The target was XAC2610-related protein from Flavobacterium: MKIAILYILILFSANCFSQKNIEFYQKDQTKIKINLPKDSEKLEVQTSKNNKPQIILNIEISGSITGKESNIKIEDYNFDGYKDFSVYHTDDGMGVYRVYQIFIYNPANGLFKEAKIPSDSSPQCSEFCDVAINKKDKTFESTCRGAARWHTDRWKFNKNNKLTLLKSKSE

The starting antibody Fv, numbered sequentially along each chain, was: VH: QVQLKESGPGLVAPSQSLSITCTVSGFSTDRIGVNWVRQPPEKGLEWLGMISAEGDTAYNSALKSRLSITKDNSKSQVFLKMNSLQTDDTARYYCAMVGERKGFEYWGQGTLVTVSA VL: NIMMTQSPSSLAVSAGEKVTMSCKSSQSLLLKRRGINLLAWYQQKPGQSPKLLIYWASTRYSGVPDRFTGSGSGTDFTLTINSVQTEDLAVYYCHQLYGKYTFGGGTKLEIK

The predicted pose of the binder on its target:
Amino acid sequence: MKIAILYILILFSANCFSQKNIEFYQKDQTKIKINLPKDSEKLEVQTSKNNKPQIILNIEISGSITGKESNIKIEDYNFDGYKDFSVYHTDDGMGVYRVYQIFIYNPANGLFKEAKIPSDSSPQCSEFCDVAINKKDKTFESTCRGAARWHTDRWKFNKNNKLTLLKSKSE
Amino acid sequence: QVQLKESGPGLVAPSQSLSITCTVSGFSTDRIGVNWVRQPPEKGLEWLGMISAEGDTAYNSALKSRLSITKDNSKSQVFLKMNSLQTDDTARYYCAMVGERKGFEYWGQGTLVTVSA
Amino acid sequence: NIMMTQSPSSLAVSAGEKVTMSCKSSQSLLLKRRGINLLAWYQQKPGQSPKLLIYWASTRYSGVPDRFTGSGSGTDFTLTINSVQTEDLAVYYCHQLYGKYTFGGGTKLEIK
């Protein structure tokens, strides 16, 4: 019976790999490829707009004690209609939330730039944590935990892609 | 106010299993991780393991084969099970919480477990 | 596993004296991107649960008196008590939060 051979081949094809590769198209048909090798402090972005890949440094390596790897999420964080991305890792060494680095697409040059917490802001969270977008308000929230207390920072990009802290609360 | 309270058997015979419950009040375990730490009499602290808000676990590598951490979020309870107890497993067992890589901000009072024939 | 070594194992001082104690890790605890060290200090008084004193190597937890100061970076850390009080009788533990948690062996502080 040939059925057993087919099941064996299906099982082999279900094998996993430990590196992240993401491909997508921008609304202007620019092709984006993102590659984050396992345990790498850098990632590579290839775009059909540019001949050379963009190398993004200072990716925080996962410190997960439960063995979780870093992941890439595709979102429109500044609500300009172009896809952005984030890299997140699980911070279960301190807590139970994901820590995000957010990268904003510039359609003029096809490059991504990390959006960092502005030095002149006073957020409750020292990092972008458990990031969630709010499409209705065109904002995103960052929520962090200090044992029993929840802190939420609401952020918005202005038209120059600068972050503004709209509100912070603790509950 | 967040409070943690451990409840356990007190006295356990060698080769038996230990079961301890951590009851969390003031917050739900579907929103926080819980850690287990033990302290033998007159000795230091030893981390045993943790369960995350999402239910993922990690264990001390030296003890992993004997440990199981589970929870019931509807009751805000976290359970530690340890198999094949020996006398050197005699310790005070604590549950504790951490956030933002700050350290254990909240500890229970601990429950003494004595392993003796 | 990250090994944590505390020294001295015990010491005795008079009230009002300055105390320092050491904690060393077998690898760096510095999270380079954030510029923080993933190290905490705890105080455990006799018959009590441990209490968080210092986090991120040098930040005092809420309600901790100013006499407690944490310092150091990378692999070498120090807890200082500038003017020891009689209520500071305790064992002090360091704790790394970089990987699977480990604690130092403790430093016992006695008041003469």

All structures and outcomes described here were computed rather than measured, and real binding may differ.

## Step 1: VH A53I and VL K100L

Where VH A53I and VL K100L were made, predicted affinity was about the same. In CDR-H2, isoleucine rested against target V96, as alanine had. In CDR-L3, leucine sat against target I65, which lysine had only grazed. The added hydrophobic surface brought no net benefit, so the starting sequence remained the working design.

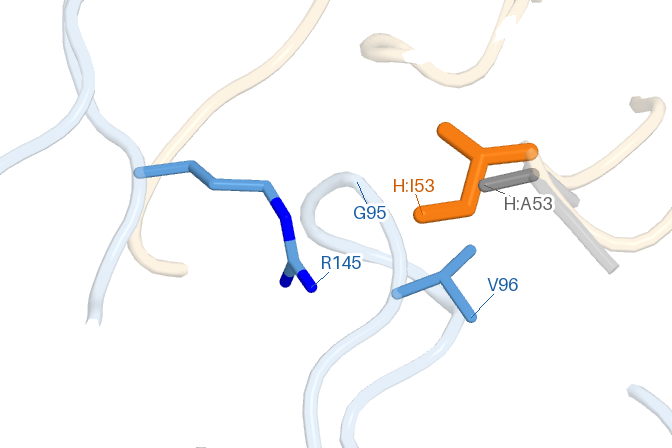
VH A53I (old side chain gray, new orange) is shown with target G95, V96 and R145 (blue). Each close-up shows one of several predicted models, with close polar atoms joined by dashes; a bond that most other predictions lack is treated as absent in the text.

## Step 2: VH G33Y and VL L97G

For VH G33Y with VL L97G, the computed verdict was a roughly equivalent binder. The CDR-H1 tyrosine reached target D92 and Y97, where glycine had no steady partner; VL position 97 had none either way. Meanwhile, VH E54 switched its salt bridge from target R98 to R145, and VH A53 left target V96. Gains and losses may have cancelled, and neither edit was kept.

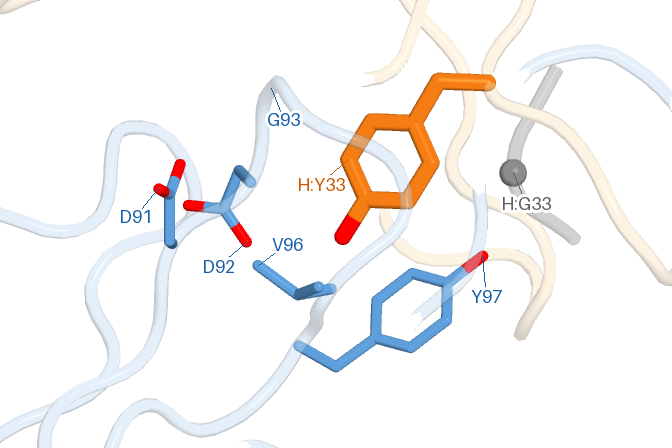
VH G33Y is shown with target D92 and Y97.

## Step 3: VH T29S and VL N37S

The sequence containing VH T29S and VL N37S was predicted to bind more tightly. The CDR-H1 serine hydrogen-bonded to target R145, which threonine had not done, perhaps because losing a methyl group freed the hydroxyl to turn. VH F27 also gained target M94, and VH M50 gained target D92. VL position 37 made no lasting contact, although an indirect contribution remained possible. Both edits entered the working design.

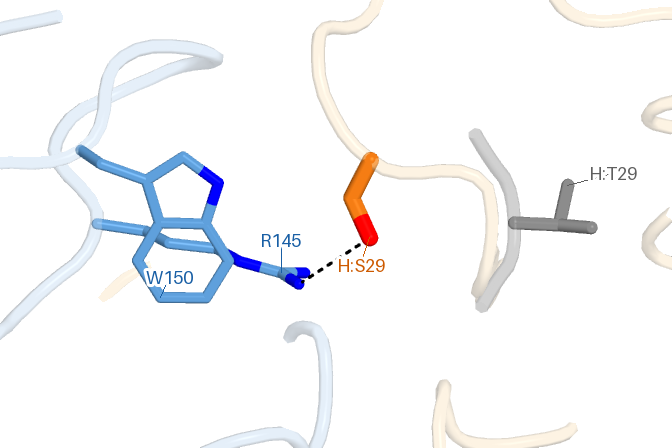
VH T29S is shown with target R145 and W150, the old binder overlaid on the new pose.

## Step 4: VH F27Q and VL R33K

When the binder took on VH F27Q and VL R33K, its modelled engagement was impaired. In CDR-L1, arginine had formed salt bridges with target E60, E114 and E127. Lysine kept the charge but none of the bridges, suggesting that arginine's broad guanidinium group mattered. The VH glutamine traded the ring's contacts with target M94, R145 and A148 for a hydrogen bond to the target A148 backbone. Both edits were dropped.

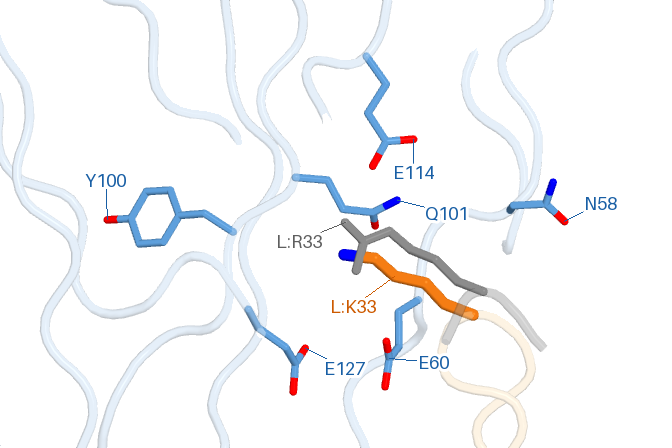
VL R33K is shown with target E60, Q101, E114 and E127.

## Step 5: VH S52D and VH G99R

Where VH S52D and VH G99R were made, predicted affinity climbed. In CDR-H2, serine had lacked a steady partner, whereas aspartate hydrogen-bonded to target T66, paired with target K68 and touched target V96. These contacts plausibly outweighed repulsion from nearby target D92. In CDR-H3, arginine lay against target M94 and G146, where glycine had offered little surface. Either edit could have driven the gain, and both were carried forward.

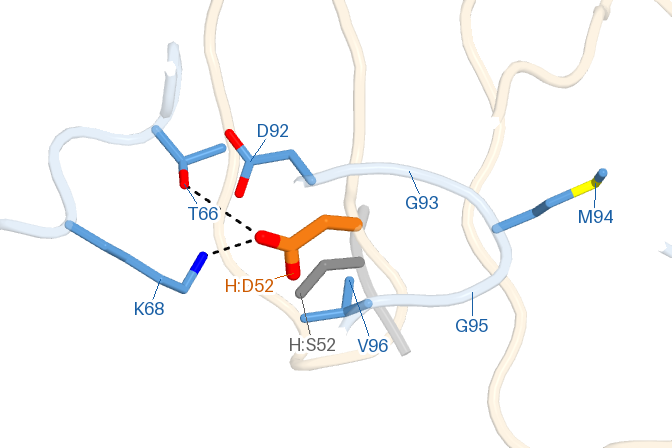
VH S52D is shown with target T66, K68, D92 and V96.

## Step 6: VH F27D and VL L31I

The variant with VH F27D and VL L31I was modelled as a comparable binder. The CDR-H1 aspartate exchanged a nonpolar contact with target M94 for a salt bridge to target R145, possibly an even trade. The CDR-L1 isoleucine met target E60 just as leucine had. The working design stayed unchanged.

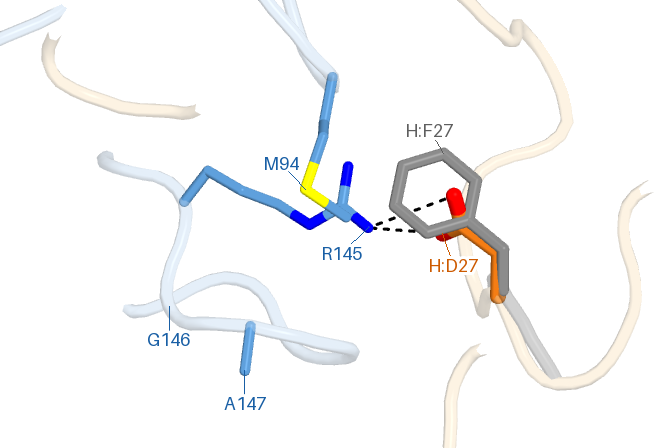
VH F27D is shown with target M94 and R145.

## Step 7: VL R33G and VL R34I

The sequence containing VL R33G and VL R34I was predicted to bind far more loosely. Both arginines had bridged to target E60 and E127, and VL R33 also to target E114. Glycine merely brushed target E41 and N58, while isoleucine leaned on target E60 without offsetting its charge. Leaving this acidic patch unpaired probably caused the drop, and the edits were discarded.

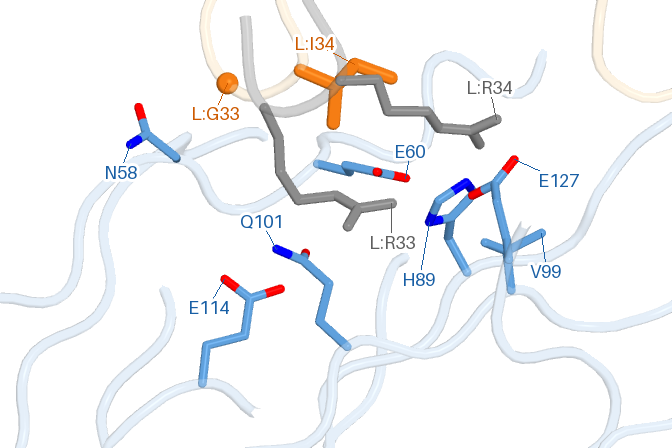
VL R33G and VL R34I are shown with target E60, E114 and E127.

## Step 8: VL R33K and VL R34T

When the binder took on VL R33K and VL R34T, its expected engagement was severely impaired. The complex could not be modelled reliably, so the new contacts were unknown. A lysine and a short, neutral threonine presumably could not replace two arginines among the target's glutamates. The working design kept both arginines.

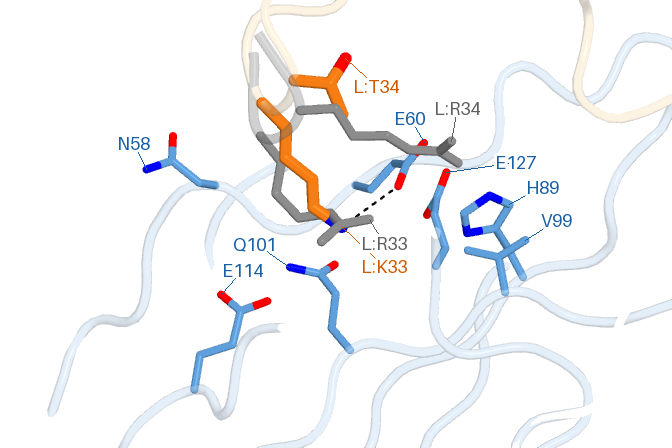
VL R33K and VL R34T are shown with target E60, E114 and E127.

## Step 9: VH S28E and VH R101N

Where VH S28E and VH R101N were made, predicted affinity fell sharply. The CDR-H1 serine had hydrogen-bonded to target R145 and the target A148 backbone; glutamate, longer and lacking a hydroxyl, only rested on the alanine. In CDR-H3, arginine and asparagine both just skimmed the target, but the edit removed a positive charge near target E60 and D91. VL R34 also lost its bridge to target E60. Either edit could have been responsible, and neither was kept.

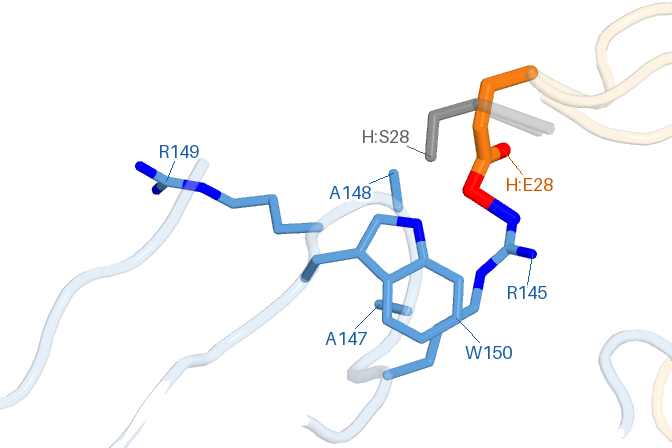
VH S28E is shown with target R145 and A148.

## Step 10: VH F27Y and VL R34F

For VH F27Y with VL R34F, the computed verdict was a much weaker binder, with no trustworthy placement on the target. Previously, VH F27 had touched target M94, and VL R34 had bridged to target E60 and E127. Losing the arginine seemed the likelier cause, given steps 7 and 8, although the tyrosine could have contributed. Both edits were set aside.

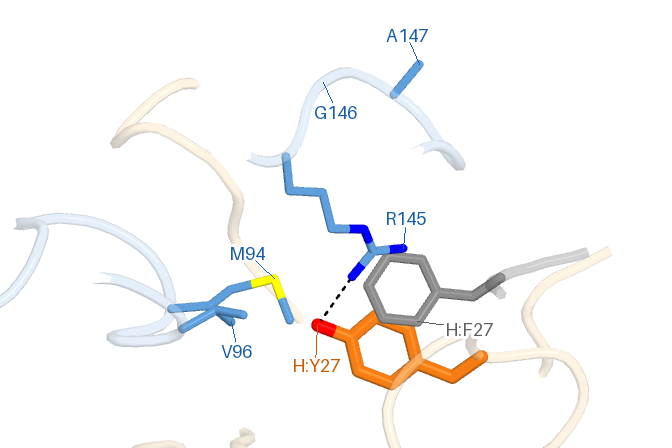
VH F27Y is shown with target M94 and R145.

## Step 11: VH G33A and VH D52T

The sequence containing VH G33A and VH D52T was predicted to bind much more loosely. Threonine still touched target V96 but lost aspartate's hydrogen bond to target T66 and salt bridge to target K68. The CDR-H1 alanine, like glycine, only grazed target M94. Since that position had tolerated tyrosine in an earlier background, the missing carboxylate was the stronger suspect. Neither edit was retained.

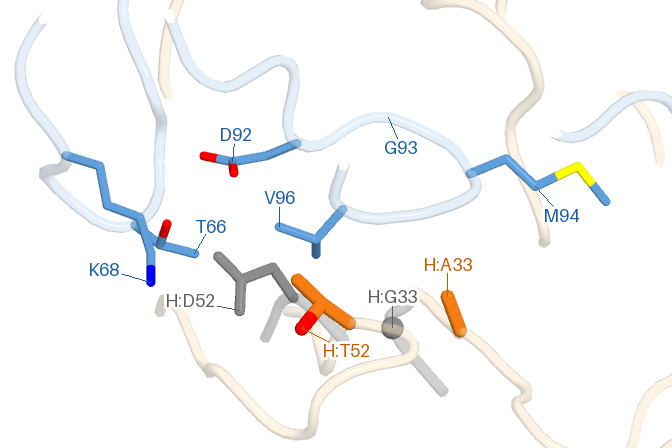
VH D52T and VH G33A are shown with target T66, K68, M94 and V96.

## Step 12: VH A58G and VH V98A

When the binder took on VH A58G and VH V98A, its modelled engagement was greatly impaired. Without its methyl group, the CDR-H2 position scarcely reached target I65 and T66. In CDR-H3, alanine lost valine's backbone hydrogen bond with target M94, perhaps because the branched side chain had helped shape the loop. The working design stood.

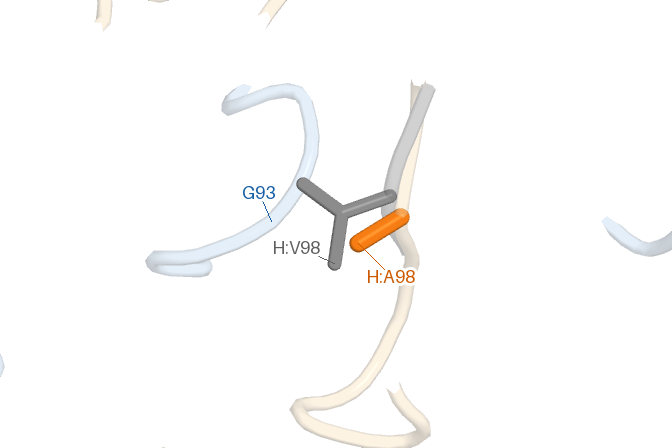
VH V98A is shown with target G93.

## Step 13: VH F27L and VH A53G

Where VH F27L and VH A53G were made, predicted affinity rose. Leucine kept phenylalanine's contact with target M94. Glycine lost alanine's backbone hydrogen bond to target G93 and most of its contact with target V96, while VL R33 lost its bridge to target E114. The contacts did not explain the improvement. Both edits joined the working design.

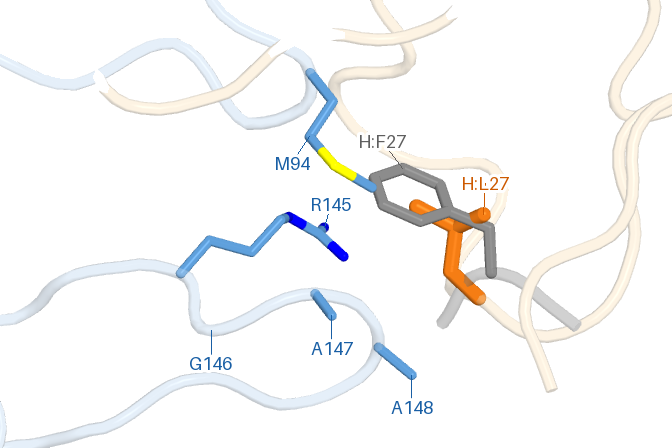
VH F27L is shown with target M94, R145 and A148.

## Step 14: VH M50Y and VH R101G

The variant with VH M50Y and VH R101G was modelled as a far poorer binder, and its position on the target was uncertain. The CDR-H2 methionine had nestled against target I65, T66 and D92, and the CDR-H3 arginine against target G63. A rigid ring may have crowded the first site, or glycine may have loosened the second loop. Neither edit was adopted.

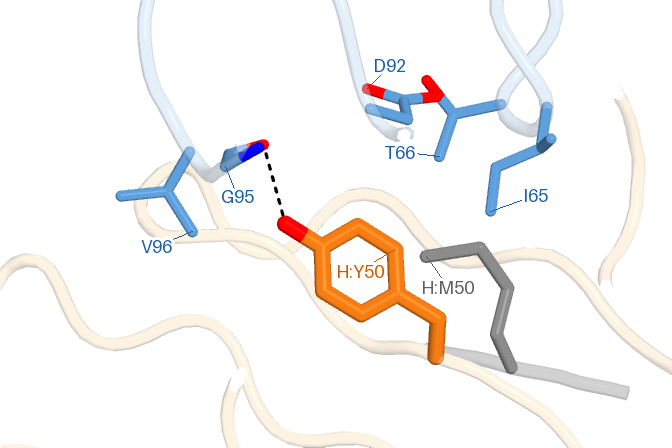
VH M50Y is shown with target I65, T66 and D92.

## Step 15: VH L27S and VH Y106F

The sequence containing VH L27S and VH Y106F was predicted to bind about as tightly. Serine replaced leucine's contact with target M94 with a hydrogen bond to target R145. In CDR-H3, phenylalanine covered target M94 and A147 as tyrosine had, suggesting that the hydroxyl was dispensable. The edits were not carried forward.

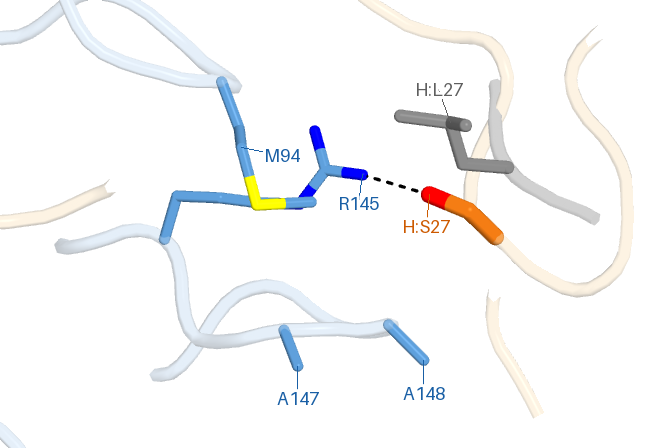
VH L27S is shown with target M94 and R145.

## What the predictions favored

The best design came from step 13 and was predicted to bind far better than the start. It carried VH F27L, T29S, S52D, A53G and G99R, together with VL N37S, and its interface was modelled with confidence.

Its sequence was: VH: QVQLKESGPGLVAPSQSLSITCTVSGLSSDRIGVNWVRQPPEKGLEWLGMIDGEGDTAYNSALKSRLSITKDNSKSQVFLKMNSLQTDDTARYYCAMVRERKGFEYWGQGTLVTVSA VL: NIMMTQSPSSLAVSAGEKVTMSCKSSQSLLLKRRGISLLAWYQQKPGQSPKLLIYWASTRYSGVPDRFTGSGSGTDFTLTINSVQTEDLAVYYCHQLYGKYTFGGGTKLEIK

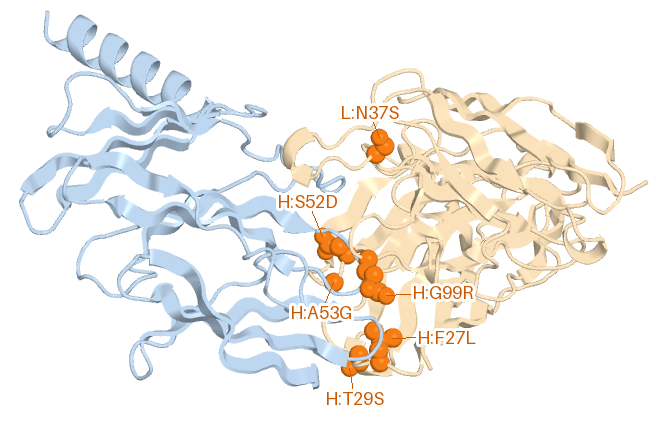
The final complex is shown with the target pale blue, the binder pale orange and side chains that differ from the start as orange spheres.

Because edits came in pairs, the role of each position remained an inference. The predictions favored matching charges: arginines at VL 33 and 34 facing target E60 and E127, and aspartate at VH 52 facing target T66 and K68. Nearby, acidic VH E54 and D56 paired with target R98 and K68, respectively.

They also favored a close nonpolar fit. VH W47, M50 and A58 and VL Y101 surrounded target I65. VH M97, R99 and Y106 lay against target M94, whose backbone was held by VH G33 and V98. The best design had small residues at VH 29 and 53, while VH 27 accepted either a hydrophobic partner for target M94 or a short polar partner for target R145.

The clearest change to avoid was replacing the CDR-L1 arginines, even with lysine at VL 33. The predictions also disfavored pairs of edits that removed VH D52 or R101, put glutamate at VH 28 or tyrosine at VH 50, or trimmed VH A58 and V98.